# Designing a minibinder for a receiver domain: greasy patches among charges

The target is a response regulator receiver domain from *Flavobacterium noncentrifugens*, a member of a family typically switched by phosphorylation of an aspartate. The site poses a mixed chemical problem. Exposed hydrophobic side chains, including Phe90, Phe107, Leu131 and Trp136, lie close to charged ones such as Lys7, Asp60, Asp88 and Arg116. A binder has to cover the first group without leaving the second unanswered.

Target sequence: MLANFKKYMITIFLTEDDKDDQTIFKEALDEIEISFHIANFHNGEELLEHLENNQDLLPDIIFLDLNMPKMNGMDCLKILRATPKYKDLFVAIYSTSGSQENIENAFMAGANAYIRKPNDFEELKDILRELLRDSWGDHFAASNLKTF

The starting minibinder meets this surface with an N-terminal strand and three helices. Its strand pairs with the target backbone around Tyr114. Helix 1 supplies Phe15, which covers a hydrophobic patch, and Arg19 and Arg22, which face aspartates. Helix 3 adds more arginines near Asp88.

Starting binder sequence: MPREIYLAPTALLIFRFNRLRRFAAEAREDDDADEVDAFLEAEVRRLVESVDDDEARELLEERLRRLAERAADDDNPALRRFVEFLRRFLRRRR

Structures and binding outcomes alike are computed here, not measured, so whether any of these designs really binds is unknown. Each variant is compared with the current lead, which at first is the starting design.

## 1. p.Arg21Asn/p.Arg70Asn

This variant changes two arginines to asparagine, one in helix 1 and one in helix 3. Predicted affinity holds steady, and the current lead stays. Arg21 has no steady target contact before or after. Arg70 forms a salt bridge with target Asp88 but also sits near the like-charged Lys87; Asn70 touches neither steadily. Losing an attraction and a repulsion together may roughly cancel out.

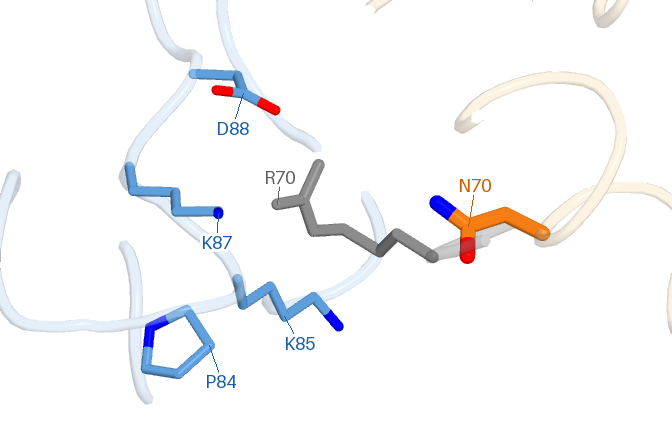
p.Arg70Asn near target residues Pro84, Lys85, Lys87 and Asp88, with the old side chain in gray, the new one in orange and the target's residues in blue. Only one of the repeated predictions is pictured each time, with dashes for its possible hydrogen bonds; the text goes by what most predictions agree on, which may be fewer bonds.

## 2. p.Phe15Val/p.Phe39Tyr

Here helix 1 receives a smaller hydrophobic residue and helix 2 gains a hydroxyl on its aromatic ring. Predicted affinity decreases, so neither mutation is carried forward. Phe15 covers target residues Asp60, Ile61, Phe90, Leu132 and Trp136, whereas Val15 keeps only Phe90. Tyr39 retains Phe5 but loses Leu2. The small valine probably leaves much of the patch uncovered, though the pairing prevents a firm assignment of blame.

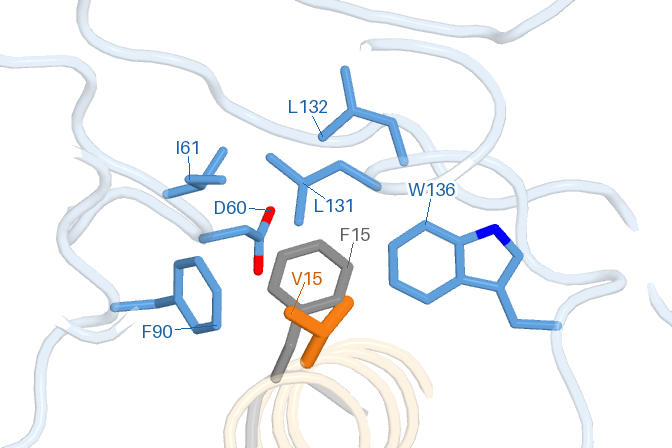
p.Phe15Val beside target residues Asp60, Ile61, Phe90, Leu131, Leu132 and Trp136.

## 3. p.Phe15Val/p.Arg70Gly

The same valine now comes with a glycine in helix 3. Again, predicted affinity decreases, and the current lead is unchanged. Val15 is once more left with Phe90 alone, and Gly70 has no side chain to reach Asp88. Arg16 and Arg19 pick up contacts with target Phe140 and Asp134, but these don't make up the difference. Lost hydrophobic coverage at position 15 is a plausible common thread with the previous variant.

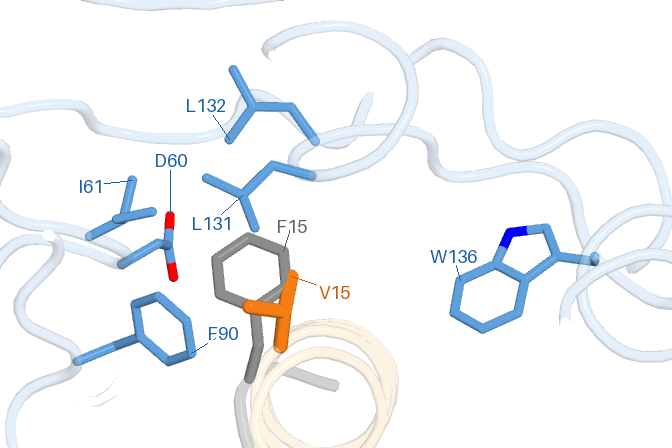
p.Phe15Val, from the variant that also carries p.Arg70Gly, with target residues Asp60, Ile61, Phe90, Leu131, Leu132 and Trp136.

## 4. p.Tyr6Leu/p.Arg22Trp

One mutation alters the binder's strand, the other helix 1. The result is a decrease in predicted affinity, and both are dropped. Tyr6 reaches target Ile103, Phe107, Lys146 and Phe148; Leu6 keeps the first two and the backbone pairing with Tyr114. Arg22 makes a salt bridge with Asp60, while Trp22 finds no steady contact. An uncharged tryptophan cannot replace that charge pairing, which may contribute to the drop.

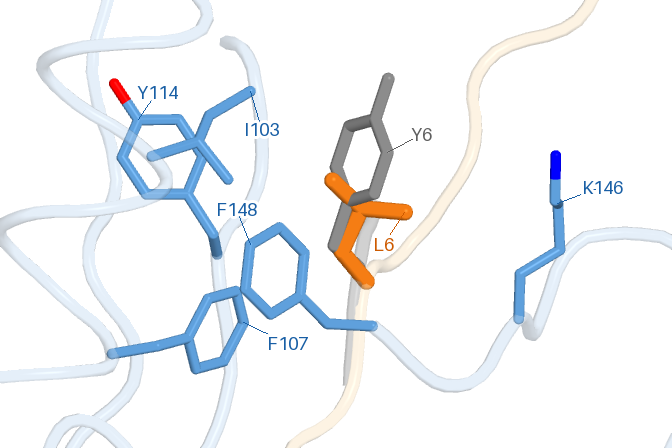
p.Tyr6Leu near target residues Ile103, Phe107, Tyr114, Lys146 and Phe148.

## 5. p.Glu4Gln/p.Leu12Phe

This variant neutralizes a loop glutamate and enlarges a hydrophobic residue in helix 1. Predicted affinity stays about level, so the current lead remains. Gln4 gives up the salt bridge with target Arg116, but keeps the backbone hydrogen bond there and the contacts with Glu123 and Ile127. Phe12 trades Trp136 for Phe140 and Leu145. Removing Glu4's charge also removes a repulsion from Glu123, which may soften the loss.

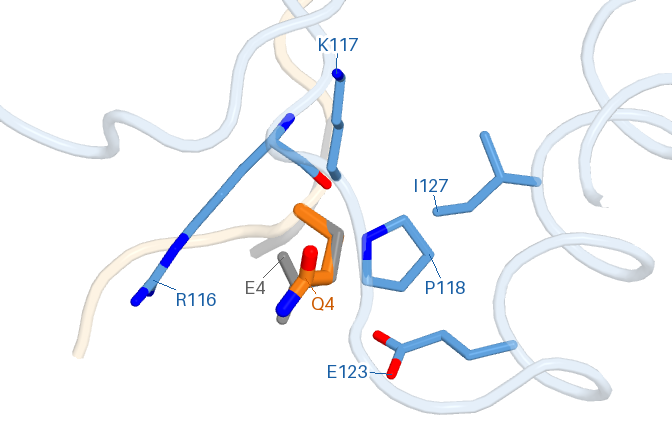
p.Glu4Gln beside target residues Arg116, Lys117, Pro118, Glu123 and Ile127.

## 6. p.Pro9Ala/p.Phe23Tyr

A loop proline becomes alanine, and a helix 1 phenylalanine becomes tyrosine. Predicted affinity decreases; the current lead keeps its original residues. Pro9 only grazes target Thr147 and Phe148, and Ala9 grazes Phe148 alone. Phe23 covers Phe5 and Tyr8, but Tyr23 retains only Tyr8. Elsewhere, Arg19 exchanges its salt bridge with Asp134 for contact with Trp136. The added polarity at position 23 may suit this greasy spot less well, but the two mutations are not separated.

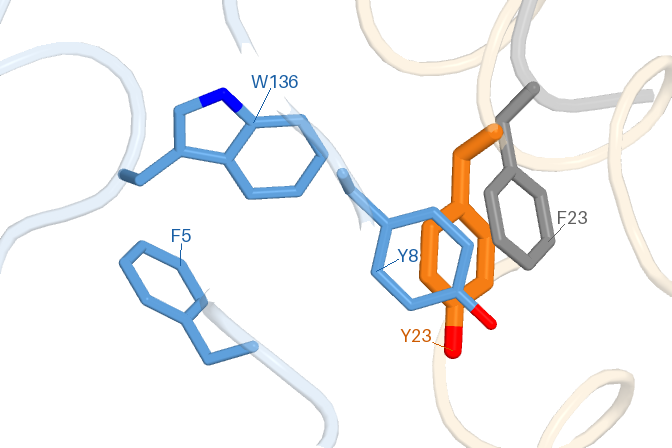
p.Phe23Tyr near target residues Phe5, Tyr8 and Trp136.

## 7. p.Ala11Gly/p.Phe15Leu

Both mutations trim helix 1. Predicted affinity is essentially unchanged, and the current lead stands. Gly11 loses Asn112 and just grazes Phe90, where Ala11 had rested against both. Leu15 keeps Asp60 and Phe90 but gives up Ile61, Leu132 and Trp136. Leucine is larger than valine, so it may preserve enough hydrophobic cover for this variant to hold level.

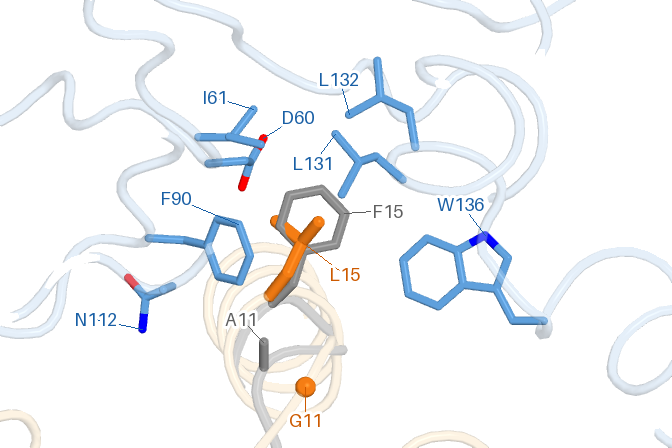
p.Phe15Leu and p.Ala11Gly with target residues Asp60, Ile61, Phe90, Asn112, Leu131, Leu132 and Trp136.

## 8. p.Tyr6His/p.Arg19Asn

The strand tyrosine becomes histidine, and a helix 1 arginine becomes asparagine. This lowers predicted affinity, and neither mutation is kept. His6 retains Ile103, Phe107 and the backbone pairing with Tyr114, but loses Lys146 and Phe148. Arg19 contacts Tyr8 and Ile10 and bridges to Asp134; Asn19 merely brushes Asp60. The short, neutral asparagine probably cannot do the arginine's work, although the change at position 6 may matter too.

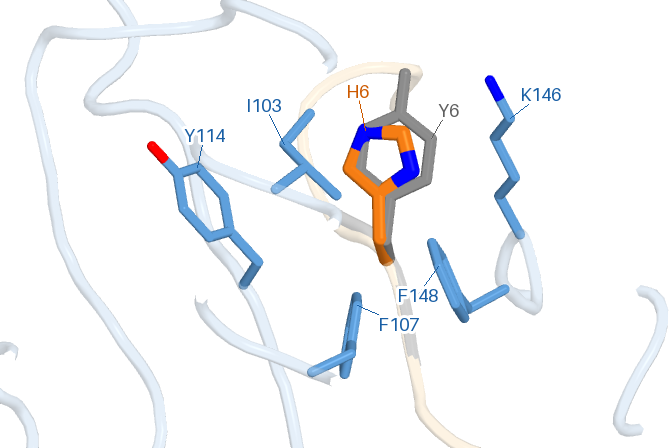
p.Tyr6His beside target residues Ile103, Phe107, Tyr114, Lys146 and Phe148.

## 9. p.Ala11Glu/p.Phe15Tyr

Helix 1 gains a charge at one position and a hydroxyl at another. Predicted affinity decreases sharply, and the current lead is retained. The model finds no reliable placement for this variant, so its new contacts cannot be read. In the lead, Ala11 sits against Phe90 and Asn112, and Phe15 covers the patch around Phe90 and Trp136. Placing a negative charge beside Phe90 is a likely problem, but the tyrosine could also contribute.

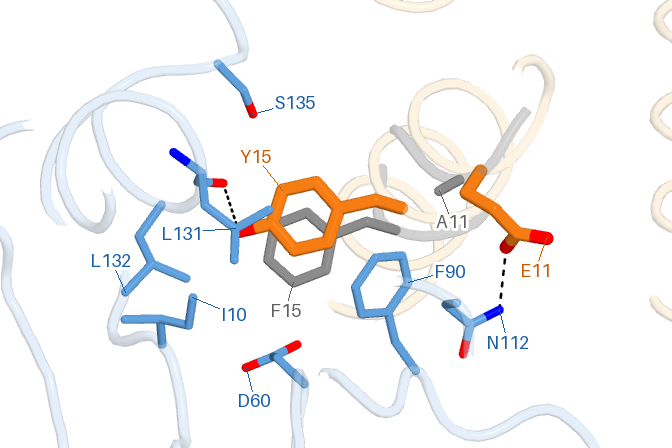
p.Phe15Tyr and p.Ala11Glu near target residues Ile10, Asp60, Phe90, Asn112, Leu131, Leu132 and Ser135.

## 10. p.Pro9His/p.Arg22Met

A loop proline becomes histidine, and the arginine facing Asp60 becomes methionine. Predicted affinity decreases steeply, leaving the current lead in place. Without a dependable modelled complex, no new contacts can be assigned. What is known is that Arg22 pairs with Asp60 in the lead, while Pro9 makes only slight contact. Methionine carries no charge to answer Asp60, which may be part of the trouble.

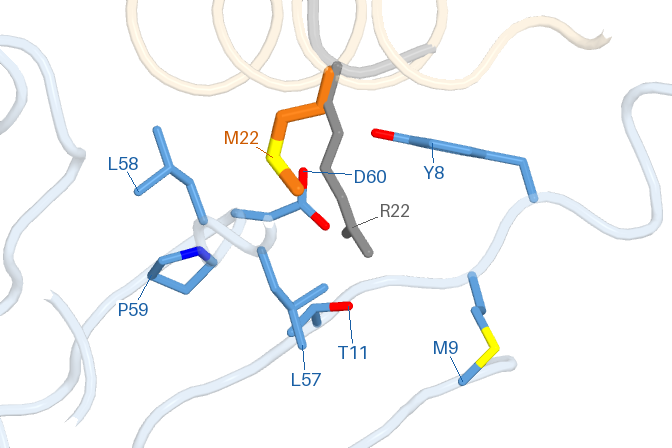
p.Arg22Met, with the variant laid onto the earlier design's pose, near target residues Tyr8, Met9, Thr11, Leu57, Leu58, Pro59 and Asp60.

## 11. p.Glu4Ile/p.Pro9Glu

Two loop residues change here: one loses its charge, and the other gains one. Predicted affinity decreases, so the current lead does not move. Ile4 keeps the backbone hydrogen bond with Arg116 and the contacts with Glu123 and Ile127, but not the salt bridge. Glu9 grazes Thr147 and Phe148, much as Pro9 does. Gln4 showed the same contacts without a predicted loss, so the contacts alone do not explain this result.

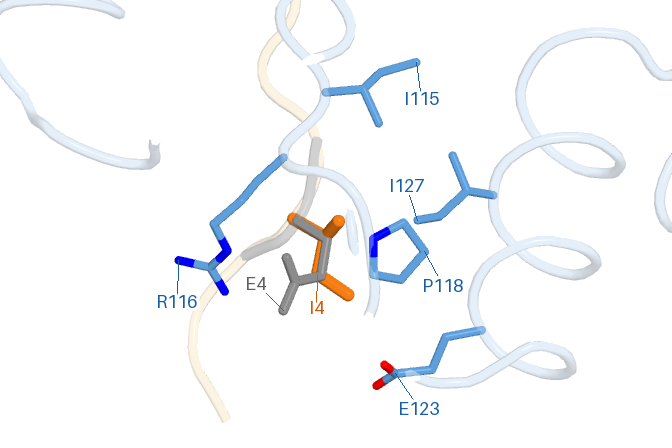
p.Glu4Ile with target residues Ile115, Arg116, Pro118, Glu123 and Ile127.

## 12. p.Ala11Met/p.Arg22Tyr

Helix 1 takes a bulkier residue at position 11 and an aromatic one at position 22. Predicted affinity falls sharply, and both mutations are left behind. Once more the model offers no trustworthy complex from which to read contacts. Ala11 normally fits against Phe90 and Asn112, and Arg22 pairs with Asp60. Tyrosine lacks arginine's positive charge, a plausible handicap, while methionine's extra bulk is a second suspect.

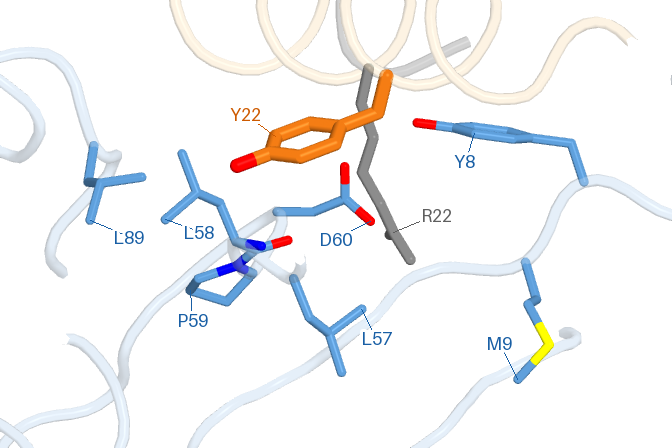
p.Arg22Tyr, with the variant laid onto the earlier design's pose, near target residues Tyr8, Met9, Leu57, Leu58, Pro59, Asp60 and Leu89.

## 13. p.Met1Asp/p.Phe15Leu

Leucine returns at position 15, now alongside an aspartate at the binder's first residue. Predicted affinity barely moves, and the current lead is kept. Asp1 gains a hydrogen bond from its own backbone to Arg116, where Met1 had no steady contact. Leu15 covers Phe90 and Leu131, and Arg19 now contacts Leu132 and Asp134. Leucine's hydrophobic character may again be enough to maintain the patch.

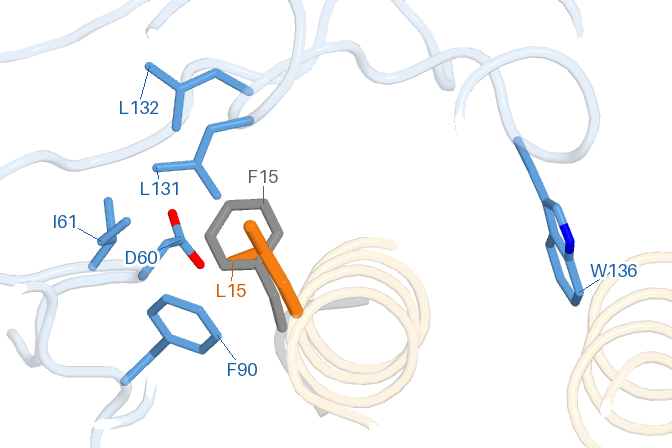
p.Phe15Leu, from the variant that also carries p.Met1Asp, near target residues Asp60, Ile61, Phe90, Leu131, Leu132 and Trp136.

## 14. p.Phe15Leu/p.Arg19His

This variant pairs Leu15 with a histidine one helical turn further along. Predicted affinity increases strongly, and both mutations enter the new current lead. Leu15 covers Phe90 and Leu131. His19 gives up Arg19's salt bridge with Asp134, but hydrogen-bonds to Asp60 and the backbone of Lys7 while contacting Tyr8 and Trp136. Arg22 also gains a hydrogen bond to the backbone of Met9. Since Leu15 came with no gain in two earlier pairings, His19, or its combination with Leu15, probably matters here.

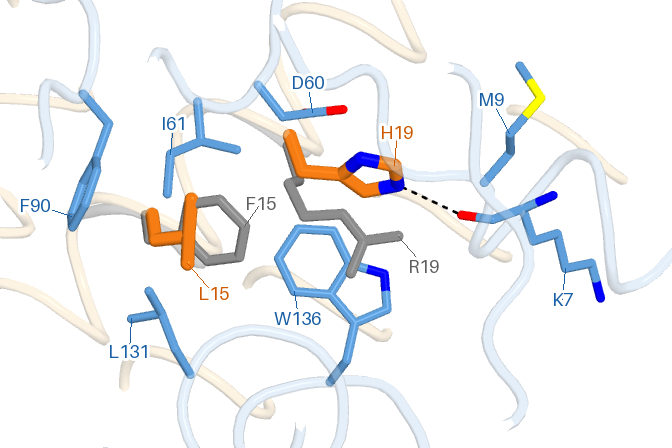
p.Phe15Leu and p.Arg19His with target residues Lys7, Met9, Asp60, Ile61, Phe90, Leu131 and Trp136.

## 15. p.Ala8Leu/p.Val36Met

Two hydrophobic residues are enlarged, one in the loop before helix 1 and one in helix 2. Predicted affinity decreases greatly, so the current lead keeps Ala8 and Val36. Leu8 holds on to Phe107 and the backbone hydrogen bond with Asn112, but loses side-chain contact with Asn112. Met36 no longer grazes Leu2, and His19 loses Tyr8. Leucine's extra bulk may fit poorly at position 8, though the listed contacts do not fully account for so large a drop.

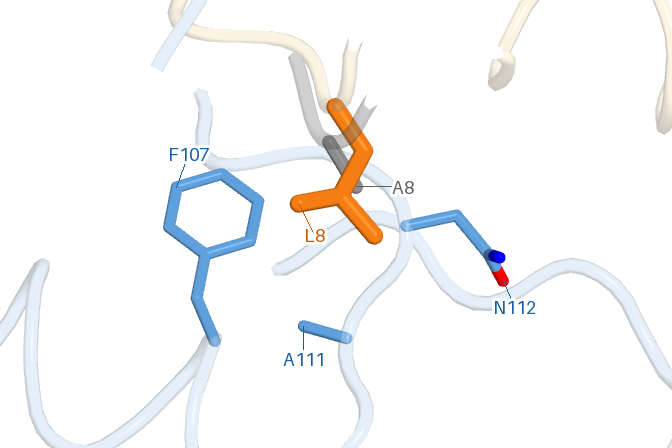
p.Ala8Leu near target residues Phe107, Ala111 and Asn112.

## 16. p.Asn18Leu/p.Arg22Gln

Two polar positions in helix 1 change, with one becoming hydrophobic and the other losing its charge. Predicted affinity decreases, and the current lead holds. Asn18 hydrogen-bonds to the backbone of Asp88; Leu18 has no steady contact. Arg22 contacts Met9, Thr11, Pro59 and Asp60, but Gln22 reaches only Tyr8. The whole binder shifts, and His19 loses both Tyr8 and Asp60. Loss of the charge facing Asp60 may contribute, even though Arg21 now forms a salt bridge there.

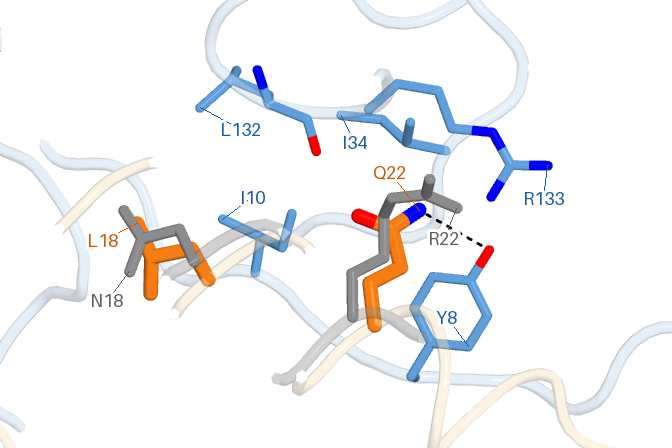
p.Arg22Gln and p.Asn18Leu, with the old binder laid onto the new pose, near target residues Tyr8, Ile10, Ile34, Leu132 and Arg133.

## 17. p.Tyr6Met/p.Ile14Phe

The strand tyrosine becomes methionine, and a helix 1 isoleucine becomes phenylalanine. Predicted affinity decreases, so both are discarded. Met6 matches Tyr6's listed contacts in the current lead: Ile103, Phe107 and backbone pairing with Tyr114. Phe14 grazes Asn112 but no longer Phe90, and Arg16 loses Trp136. Methionine lacks tyrosine's aromatic ring, which may matter, but the contacts at position 6 do not show why.

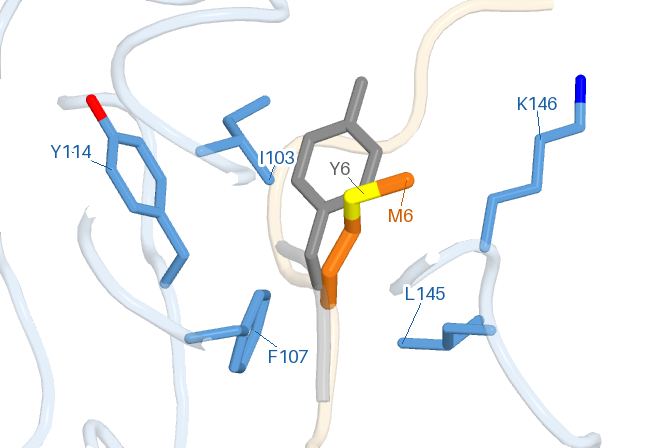
p.Tyr6Met beside target residues Ile103, Phe107, Tyr114, Leu145 and Lys146.

## 18. p.Glu35Asp/p.Arg70Ile

An acidic residue in helix 2 is shortened, while an arginine in helix 3 becomes hydrophobic. Predicted affinity increases, and both mutations join the lead. Glu35 contacts Met1 and Leu2, including a hydrogen bond to Leu2's backbone; Asp35 instead forms a salt bridge with Lys7. Arg70 only grazes Lys85 in the previous lead, and Ile70 has no steady contact. The new charge pairing with Lys7 is a reasonable explanation, but the effect of Ile70 is not isolated.

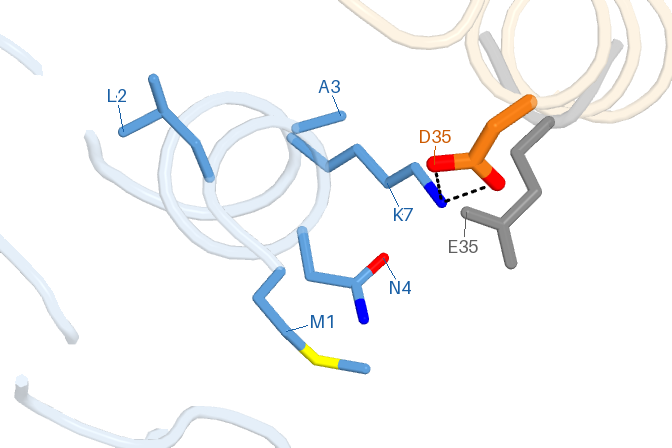
p.Glu35Asp near target residues Met1, Leu2, Ala3, Asn4 and Lys7.

## The overall best design

The last variant is the overall best. It carries Leu15, His19, Asp35 and Ile70, and its predicted affinity is far higher than that of the starting design.

Final binder sequence: MPREIYLAPTALLILRFNHLRRFAAEAREDDDADDVDAFLEAEVRRLVESVDDDEARELLEERLRRLAEIAADDDNPALRRFVEFLRRFLRRRR

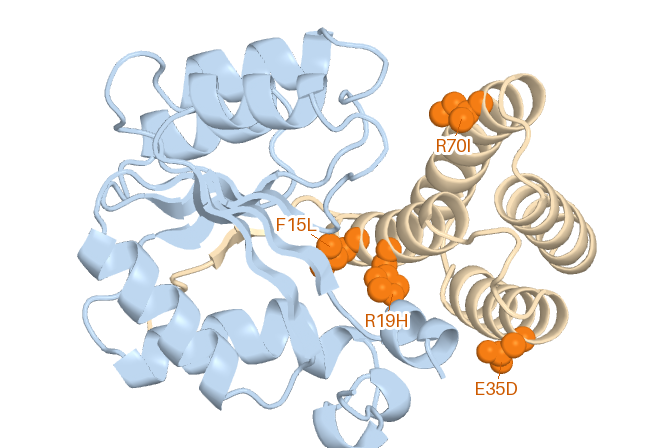
The whole final complex, with the target in pale blue, the binder in pale orange and the side chains that differ from the start shown as orange spheres.

## What this target wants from a binder

The predictions favor a strand that pairs with the target backbone near Tyr114, with tyrosine at binder position 6. Leucine, histidine and methionine there all accompany losses, even though each keeps the pairing. Each came with a second mutation, so the preference is strong but not proven.

In helix 1, position 15 needs a hydrophobic side chain with enough reach for Phe90 and its neighbors. Leucine holds level or accompanies a gain; valine accompanies losses in both trials. Position 19 favors histidine next to Leu15, where it can meet Asp60, Lys7 and Trp136. Position 22 favors arginine facing Asp60: tryptophan, methionine, tyrosine and glutamine all appear in weaker variants, always with a partner mutation.

Small residues look safest at positions 8 and 11, close to Phe107, Phe90 and Asn112. Glycine at 11 is tolerated, while larger or charged replacements at these positions coincide with severe predicted losses. Asn18 is worth keeping for its hydrogen bond to the backbone of Asp88, though its own contribution has not been isolated.

Around the edge, an acidic residue at position 35 suits Lys7, with aspartate favored in the one pairing tried. Arg63 and Arg66 answer Asp88 in the final model, while Arg70 appears dispensable. The main things to avoid are undersized side chains over the Phe90 patch, added bulk at positions 8 and 11, and loss of the positive charge facing Asp60.